Student: What surface does the binder cover on our target, the large ribosomal subunit protein uL10 from Acidobacteriota?

Target: MPLMRSEKDRLIEHYQQSMAAAPHAFLVDYKGITVNQDVDLRARIREVGGSYEVVKNRLALRAIDGKALAQLKDQFVGPTAVAYADDPVALAKVLTGFAKEVPKLELKGGVVEGATIAAEQIKDIAMLPSREELIAKLLFLLQSPITRFVRGLAAIPQQLVVVLDQIAKQREAAGGQ

Starting binder: MSEREREREREIAIARRFIRLTKRMIKEAKRKRERASIEFVRRVYRENIELLKEFNRIAKRELRELLRE

Predicted complex (target, then binder):
């Protein structure tokens, strides 16, 4: 059913304030994924703080004018959805992992920090270790009292403090290693 | 050998192994940074290298303290 003019204007404004304003975005073709797969994909994206939206291409093209996503304007053809987030590594991991499980999901490309990313380059972003993952790996390999090393670190994000606390609790539960 | 001496030797061995590990990880991350074509990817590796260097420095300090007895 065609949209009323006021509905088109609201949707364009929504795109302008959402995906077009996001620092990182990836385009996918969702043709052929099942309802259960779509629900699963949306849940995984939400878990990493991302957003996922099927877009009306002609309205999306108007919304991205003058924005970084305009560099991908030729990719807004056919069934198109936009995933966007503040953390492009976590989002890329979700999308590439899901596409492996469900090959019908096709990556079309993206924008990261204003730069165009080809579809095949998204996996290079997905392979990056997060800072939290790197710290957790290092502390696990260290096998020593975490407190001494935490005091030596220059700056620790609050979310890493939570990870470090969980590691300390696991070591206590394992018999005071 | 006392239990305290055994624990100290274990801690020294852990610190030495960790210093070698972080040094190897830094070298690997530098190589990956040089090969990366995406500026975002290069920046993330640079940040990871700085974090690894910090862990390496802390481990070296702990090793020096352990060796002083």
């Amino acid at each position: 059913m065609p949209l009323m003019r006021s509905e088109k204007d609201r949707l364009i404004e929504h795109y302008q304030q959402s995906m077009a304003a996001a620092p990182h975005a990836f385009l996918v073709d969702y043709k052929g994924i099942t309802v259960n797969q779509d629900v699963d994909l949306r849940a995984r994206i939400r878990e990493v703080g991302g957003s996922y939206e099927v877009v009306k291409n002609r309205l999306a093209l108007r919304a991205i004018d003058g924005k970084a996503l305009a560099q991908l304007k030729d990719q807004f053809v056919g069934p198109t959805a936009v995933a966007y987030a503040d953390d492009p590594v976590a989002l890329a991991k979700v999308l590439t992992g899901f596409a492996k499980e469900v090959p019908k999901l096709e990556l079309k490309g993206g924008v990261v920090e204003g730069a165009t990313i080809a579809a095949e380059q998204i996996k290079d972003i997905a392979m990056l270790p997060s800072r939290e993952e790197l710290i957790a790996k290092l502390l696990f390999l260290l096998q020593s009292p975490i407190t001494r090393f935490v005091r030596g670190l220059a700056a620790i994000p609050q979310q890493l403090v939570v990870v470090l606390d969980q590691i300390a609790k696991q070591r206590e539960a394992a018999g005071g290693q | 050998m006392s239990e305290r001496e055994r624990e100290r030797e274990r801690e020294i061995a852990i610190a030495r192994r960790f210093i070698r590990l972080t040094k190897r990880m830094i070298k690997e991350a530098k190589r990956k940074r040089e090969r990366a074509s995406i500026e975002f990817v290069r920046r993330v590796y640079r940040e990871n290298i700085e974090l690894l260097k910090e862990f390496n420095r802390i481990a070296k300090r702990e090793l020096r303290e352990l060796l002083r007895e």

Tutor: The two helices of this 69-residue minibinder lie along a largely nonpolar stretch, from the target's Pro88 and Val112 past Leu128 to Leu138 and Phe149, with charged residues such as Glu113 and Arg148 nearby. Every residue numbered above 69 here is the target's, and all substitutions are in the binder. The structures and changes in binding are all computed, not measured.

Student: Would E11L/R43I disrupt binding to the target?

Tutor: Yes, predicted binding is weaker, so the starting design stays. Leu11 packs against the target's Arg148, which Glu11 only grazed, but Ile43 cannot keep Arg43's salt bridge to Glu113. The binder's Glu62 also loses its bridge to Arg148. The lost charge pairs probably outweigh the new packing.

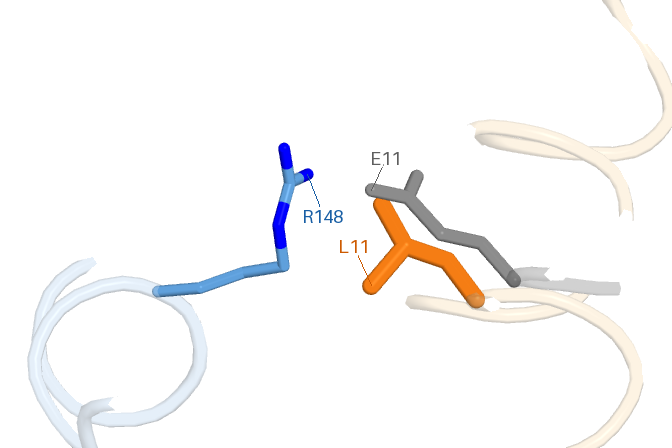
E11L beside the target's Arg148, with the old side chain gray, the new one orange and target residues blue. Each close-up shows one of several predicted models, with close polar atoms joined by dashes; the text goes by what most predictions agree on, which may be fewer bonds.

Student: What happens to binding if we go with V44G/R68A?

Tutor: It is predicted to improve, making this the best design so far. Val44, in the second helix, rested on the target's Leu128, whereas glycine hardly reaches it. Position 68 has no lasting contact either way. Less bulk may let the helix settle better, though the contacts alone don't explain the gain.

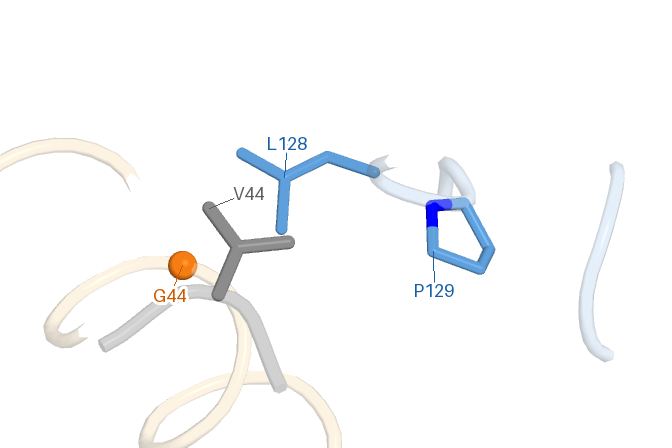
V44G with the target's Leu128 and Pro129.

Student: Is binding diminished in the E9L/L51F variant?

Tutor: No, it is enhanced in the prediction, and both substitutions carry forward. Position 9 stays off the target. Leu51 met only Arg131, while Phe51 also covers the target's Leu134 and Ile135. The broader ring plausibly buries more of this nonpolar patch.

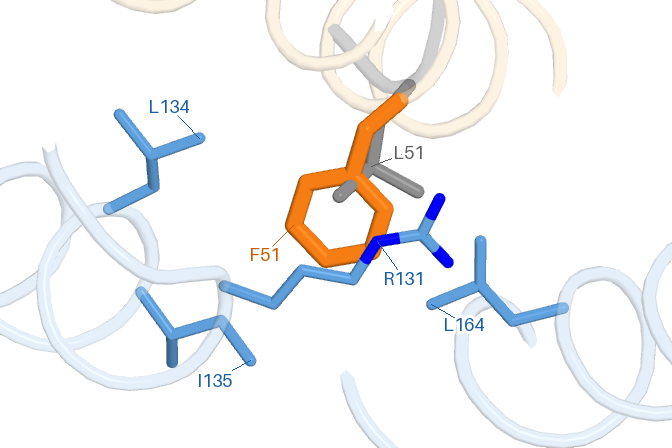
L51F near the target's Arg131, Leu134 and Ile135, with the old binder overlaid on the new pose.

Student: Would you classify F18L/F40L/F55I as affinity-enhancing, affinity-reducing or neutral?

Tutor: Affinity-enhancing, as modelled, so it becomes the best design so far. In the first helix, Leu18 keeps the target's Leu138 and trades Leu142 for Phe149. Leu40 holds Pro88, Val112 and Glu113 but releases Val89. Ile55 retains only Leu138, giving up Ile135, Leu160 and Leu164. Smaller hydrophobic side chains may fit more comfortably, but no single substitution can take the credit.

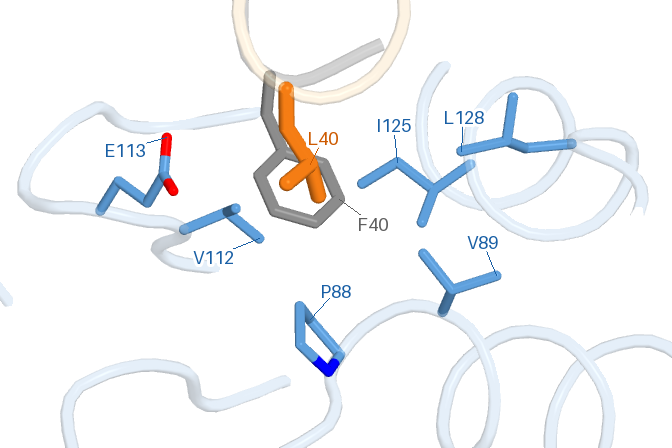
F40L among the target's Pro88, Val89, Val112 and Glu113.

Student: Is binding preserved in the N48L/I58L variant?

Tutor: No, predicted binding falls sharply, and we keep neither substitution. Asn48 hydrogen-bonds to the backbone of the target's Pro129 and packs on Leu134. Leucine packs on both but cannot make that bond. Leu58 merely brushes Leu153, where Ile58 had no stable contact. A bulkier, nonpolar group may sit poorly against that backbone.

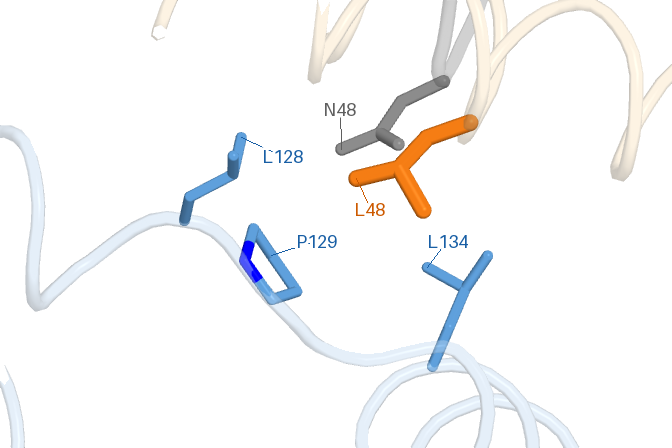
N48L with the target's Leu128, Pro129 and Leu134.

Student: Would A29L/E39P disrupt binding?

Tutor: No, predicted binding looks undisturbed, and the best design so far stands. Leu29 just reaches the target's Leu134, which alanine did not, and position 39 makes no lasting contact as either residue. The binder's Ile38 slips off Gln121 and Phe51 off Leu134, apparently at little net cost.

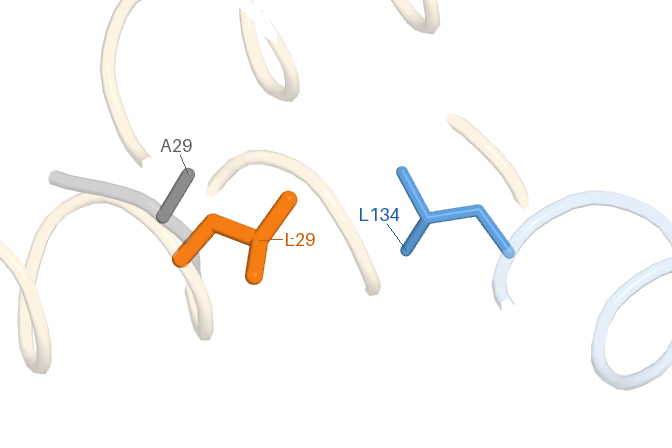
A29L near the target's Leu134.

Student: What happens if we go with A29L/N48S?

Tutor: Nothing really; computed binding is roughly unchanged, so it isn't adopted. Leu29 and Ser48 each lightly touch the target's Pro129 and Leu134, while the binder's Val41 picks up Leu128 and Phe51 picks up Leu160. Asn48's hydrogen bond is gone here too, which suggests that losing it doesn't by itself explain the drop with N48L/I58L.

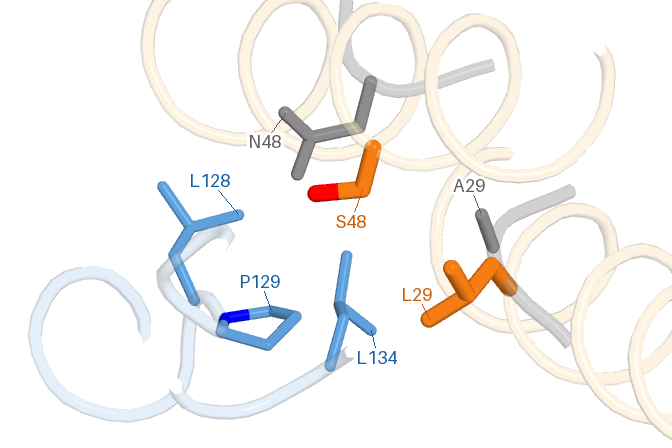
N48S and A29L around the target's Leu128, Pro129 and Leu134.

Student: Is binding diminished in the E7L/R17Y/L18I variant?

Tutor: Yes, the prediction is weaker, so we set it aside. Position 7 stays clear of the target. Tyr17 packs on Leu141 and Leu142 but lacks Arg17's hydrogen bond to the Leu141 backbone. Ile18 exchanges Leu138 for Leu142, and the binder's Glu28 loses its salt bridge to Lys137. The first helix seems less well anchored.

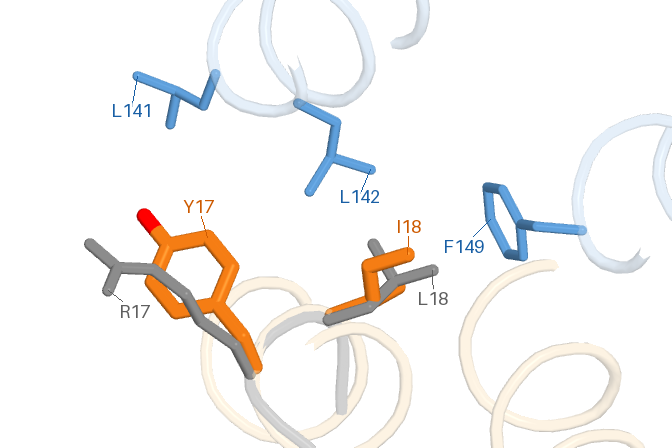
R17Y and L18I near the target's Leu141, Leu142 and Phe149, with the old binder overlaid on the new pose.

Student: How would you classify L21I/L52Y?

Tutor: As affinity-reducing in the prediction, and it is dropped. Leu21 spans the target's Leu138, Leu141 and Leu142, but isoleucine, branching nearer the backbone, misses Leu138. Tyr52 packs on Leu134 and hydrogen-bonds to its backbone, where Leu52 scarcely touched, yet Asn48's bond to Pro129 disappears. The new contacts appear not to repay those losses.

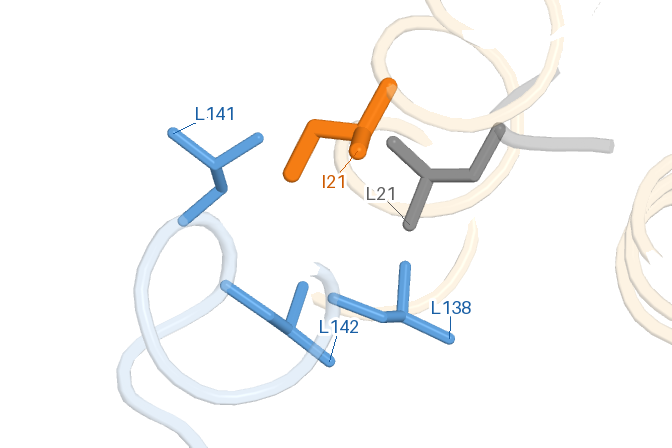
L21I against the target's Leu138, Leu141 and Leu142.

Student: Is binding preserved in the L52M/I55K variant?

Tutor: No, it's predicted to be reduced, so we discard it. Met52 packs more fully on the target's Leu134, but Lys55 leaves Leu138 for Val163. The binder's Glu11 also loses a salt bridge to Arg148, and Leu18 loses Phe149. A charged side chain is probably a poor replacement for isoleucine beside nonpolar Leu138.

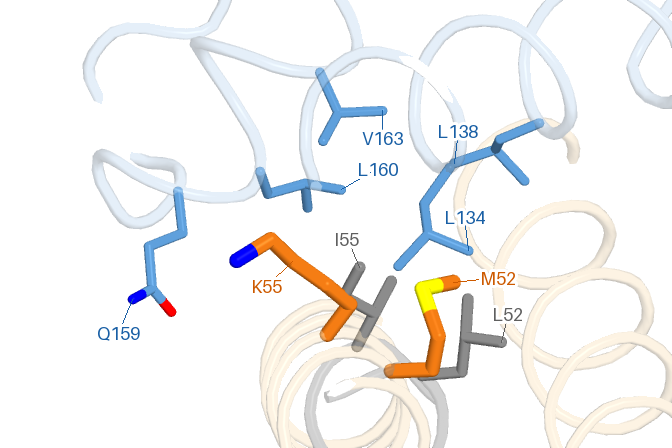
I55K and L52M with the target's Leu134, Leu138 and Val163.

Student: Would E11L/N48H/I55Y disrupt binding?

Tutor: Yes, severely in the model, and none of it is kept. Leu11 forfeits Glu11's salt bridge to the target's Arg148. His48 keeps the Pro129 hydrogen bond and adds packing on Leu128, while Tyr55 adds Leu153 to Leu138. However, the binder's Glu28 loses Lys137 and Tyr45 loses Pro129. Crowding is a plausible contributor: both larger replacements at 48 accompany steep drops, whereas serine is tolerated.

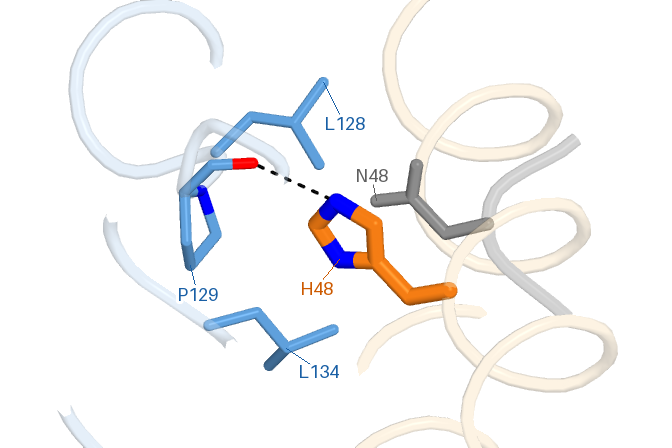
N48H with the target's Leu128, Pro129 and Leu134.

Student: What happens with E7Q/E50W/F51W?

Tutor: Predicted binding gets weaker, so the best design so far stays. Positions 7 and 50 make no lasting contact before or after. Trp51 keeps the target's Arg131 and Ile135 but swaps Leu134 for Ile156, and the binder's Leu18 and Glu28 lose Phe149 and Lys137, respectively. The larger ring may shift how the binder sits.

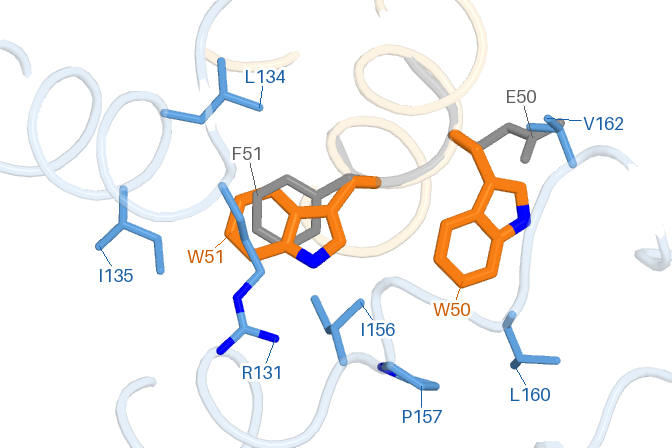
F51W and E50W near the target's Arg131, Leu134, Ile135 and Ile156, with the old binder overlaid on the new pose.

Student: Is binding diminished in the L18K/E62P variant?

Tutor: Yes, it is expected to be, and we leave it behind. Lys18 hydrogen-bonds to the backbone of the target's Phe149 but trades Leu138 for Leu142. Pro62 meets Gly152, Leu153 and Ala154, where Glu62 lay on Phe149. The binder's Glu7 gains a salt bridge to Arg151 as Glu11 loses its bridge to Arg148. Either a charge among nonpolar residues or a proline straining the helix could be responsible.

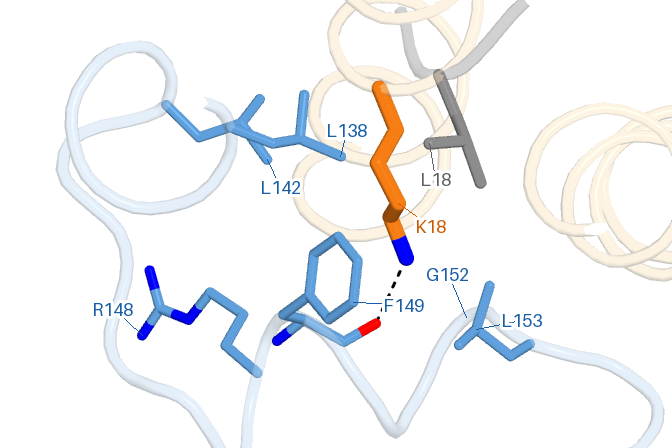
L18K with the target's Leu138, Leu142 and Phe149.

Student: How would you classify G44F/F51V?

Tutor: Strongly affinity-reducing, by prediction, so it goes no further. Phe44 presses on the target's Leu128 and Pro129, where glycine left room, and the binder's Tyr45 and Asn48 both lose their hold on Pro129. Val51 keeps none of Phe51's contacts with Arg131, Leu134 and Ile135. This looks like bulk added at a tight spot and removed where it helps.

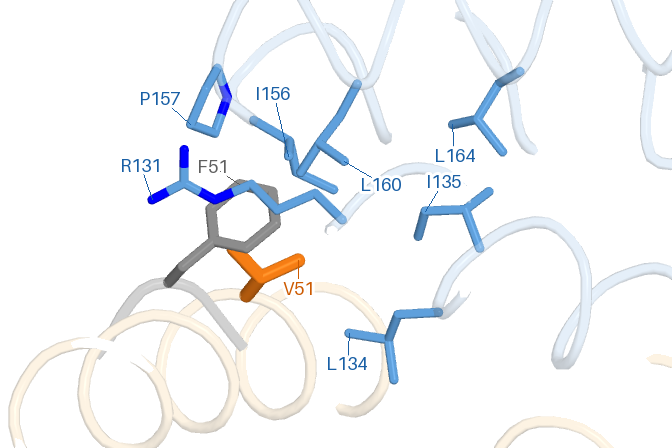
F51V near the target's Arg131, Leu134 and Ile135.

Student: Is binding preserved in the E7I/V41I/L52W variant?

Tutor: No, modelled binding is reduced, and it isn't retained. Position 7 remains uninvolved. Ile41 adds the target's Asp124 to Ile125, and Trp52 settles on Leu134 and Leu138. But the binder's Met25 loses Leu138, Leu21 loses Leu142, and Arg17's hydrogen bond moves from Leu141 to Ser144. Tryptophan may be displacing the first helix.

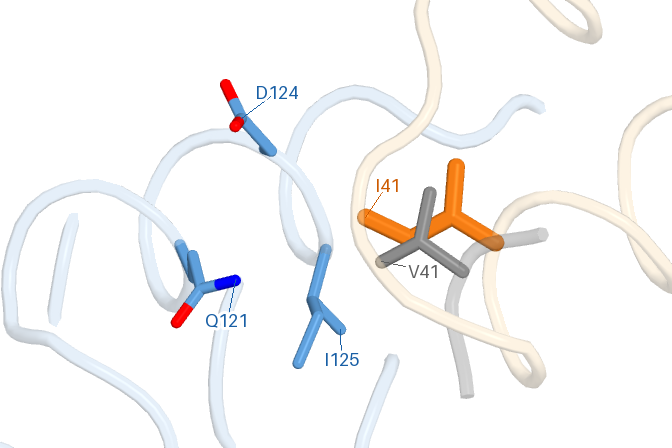
V41I with the target's Gln121, Asp124 and Ile125.

Student: Would L18F/M25I/F51L disrupt binding?

Tutor: Yes, predicted binding weakens, so we keep what we have. Phe18 adds the target's Leu142, but the binder's Arg17 and Leu21 lose it, and Arg17's hydrogen bond to Leu141 breaks. Ile25 keeps Leu138 without reaching Lys137 as methionine did. Leu51 again meets only Arg131, which fits the idea that phenylalanine suits that site better.

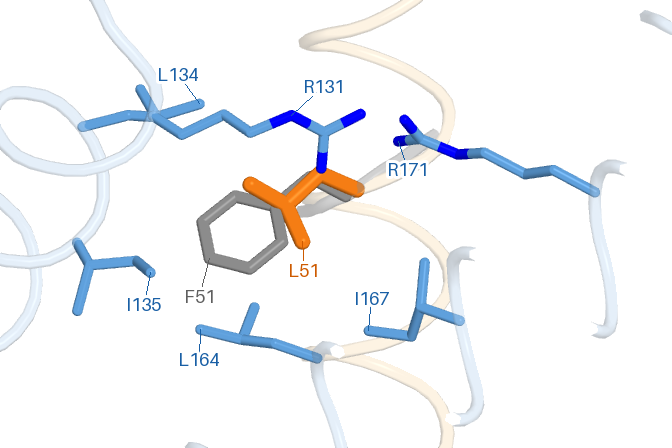
F51L near the target's Arg131, Leu134 and Ile135.

Student: What happens if we go with R17S/L40K/R43K?

Tutor: Binding is predicted to get weaker, and the variant is not kept. Ser17 loses the hydrogen bond to the target's Leu141 and only skims Leu142. Lys40 retains leucine's contacts and forms a salt bridge to Glu113, but Lys43 drops Arg43's bridge to that same residue. The binder's Leu18 and Glu28 also release Leu138 and Lys137. Relocating a bridge apparently doesn't offset a looser first helix.

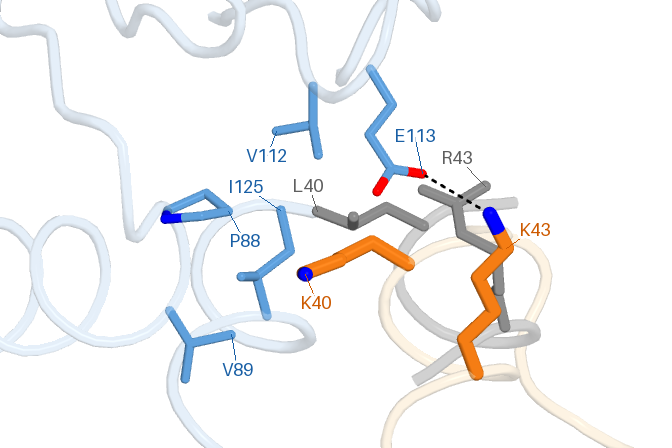
L40K and R43K near the target's Pro88, Val112 and Glu113.

Student: Which design is best overall?

Tutor: The one combining V44G/R68A, E9L/L51F and F18L/F40L/F55I. Its predicted binding is far better than the starting design's, and its interface is modelled with confidence.

Final binder: MSERERERLREIAIARRLIRLTKRMIKEAKRKRERASIELVRRGYRENIEFLKEINRIAKRELRELLAE

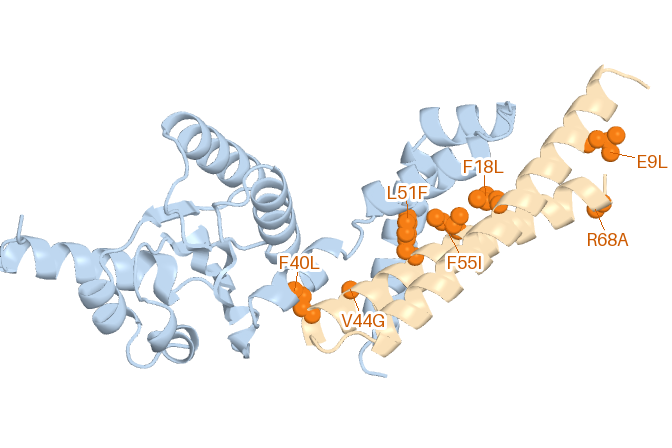
The final complex, with the target pale blue, the binder pale orange and side chains that differ from the start as orange spheres.

Student: So what does this target want from a binder?

Tutor: The predictions favor well-fitted nonpolar side chains, with the caution that every variant changes several positions together. Binder residues Leu18, Leu21, Met25 and Ile55 gather around the target's Leu138, Phe51 covers Arg131, Leu134 and Ile135, and Leu40 sits against Pro88 and Val112. Near the target's Leu128 and Pro129, they favor glycine at 44 and a compact polar residue, asparagine or serine, at 48.

Around that core, they favor keeping the binder's Arg17 on the Leu141 backbone, and its Glu11, Glu28 and Arg43 paired with the target's Arg148, Lys137 and Glu113, respectively. They disfavor lysine at 18 or 55, extra bulk at 44, 48 or 52, and valine, leucine or tryptophan in place of Phe51, since a contact gained at one site often comes with losses elsewhere.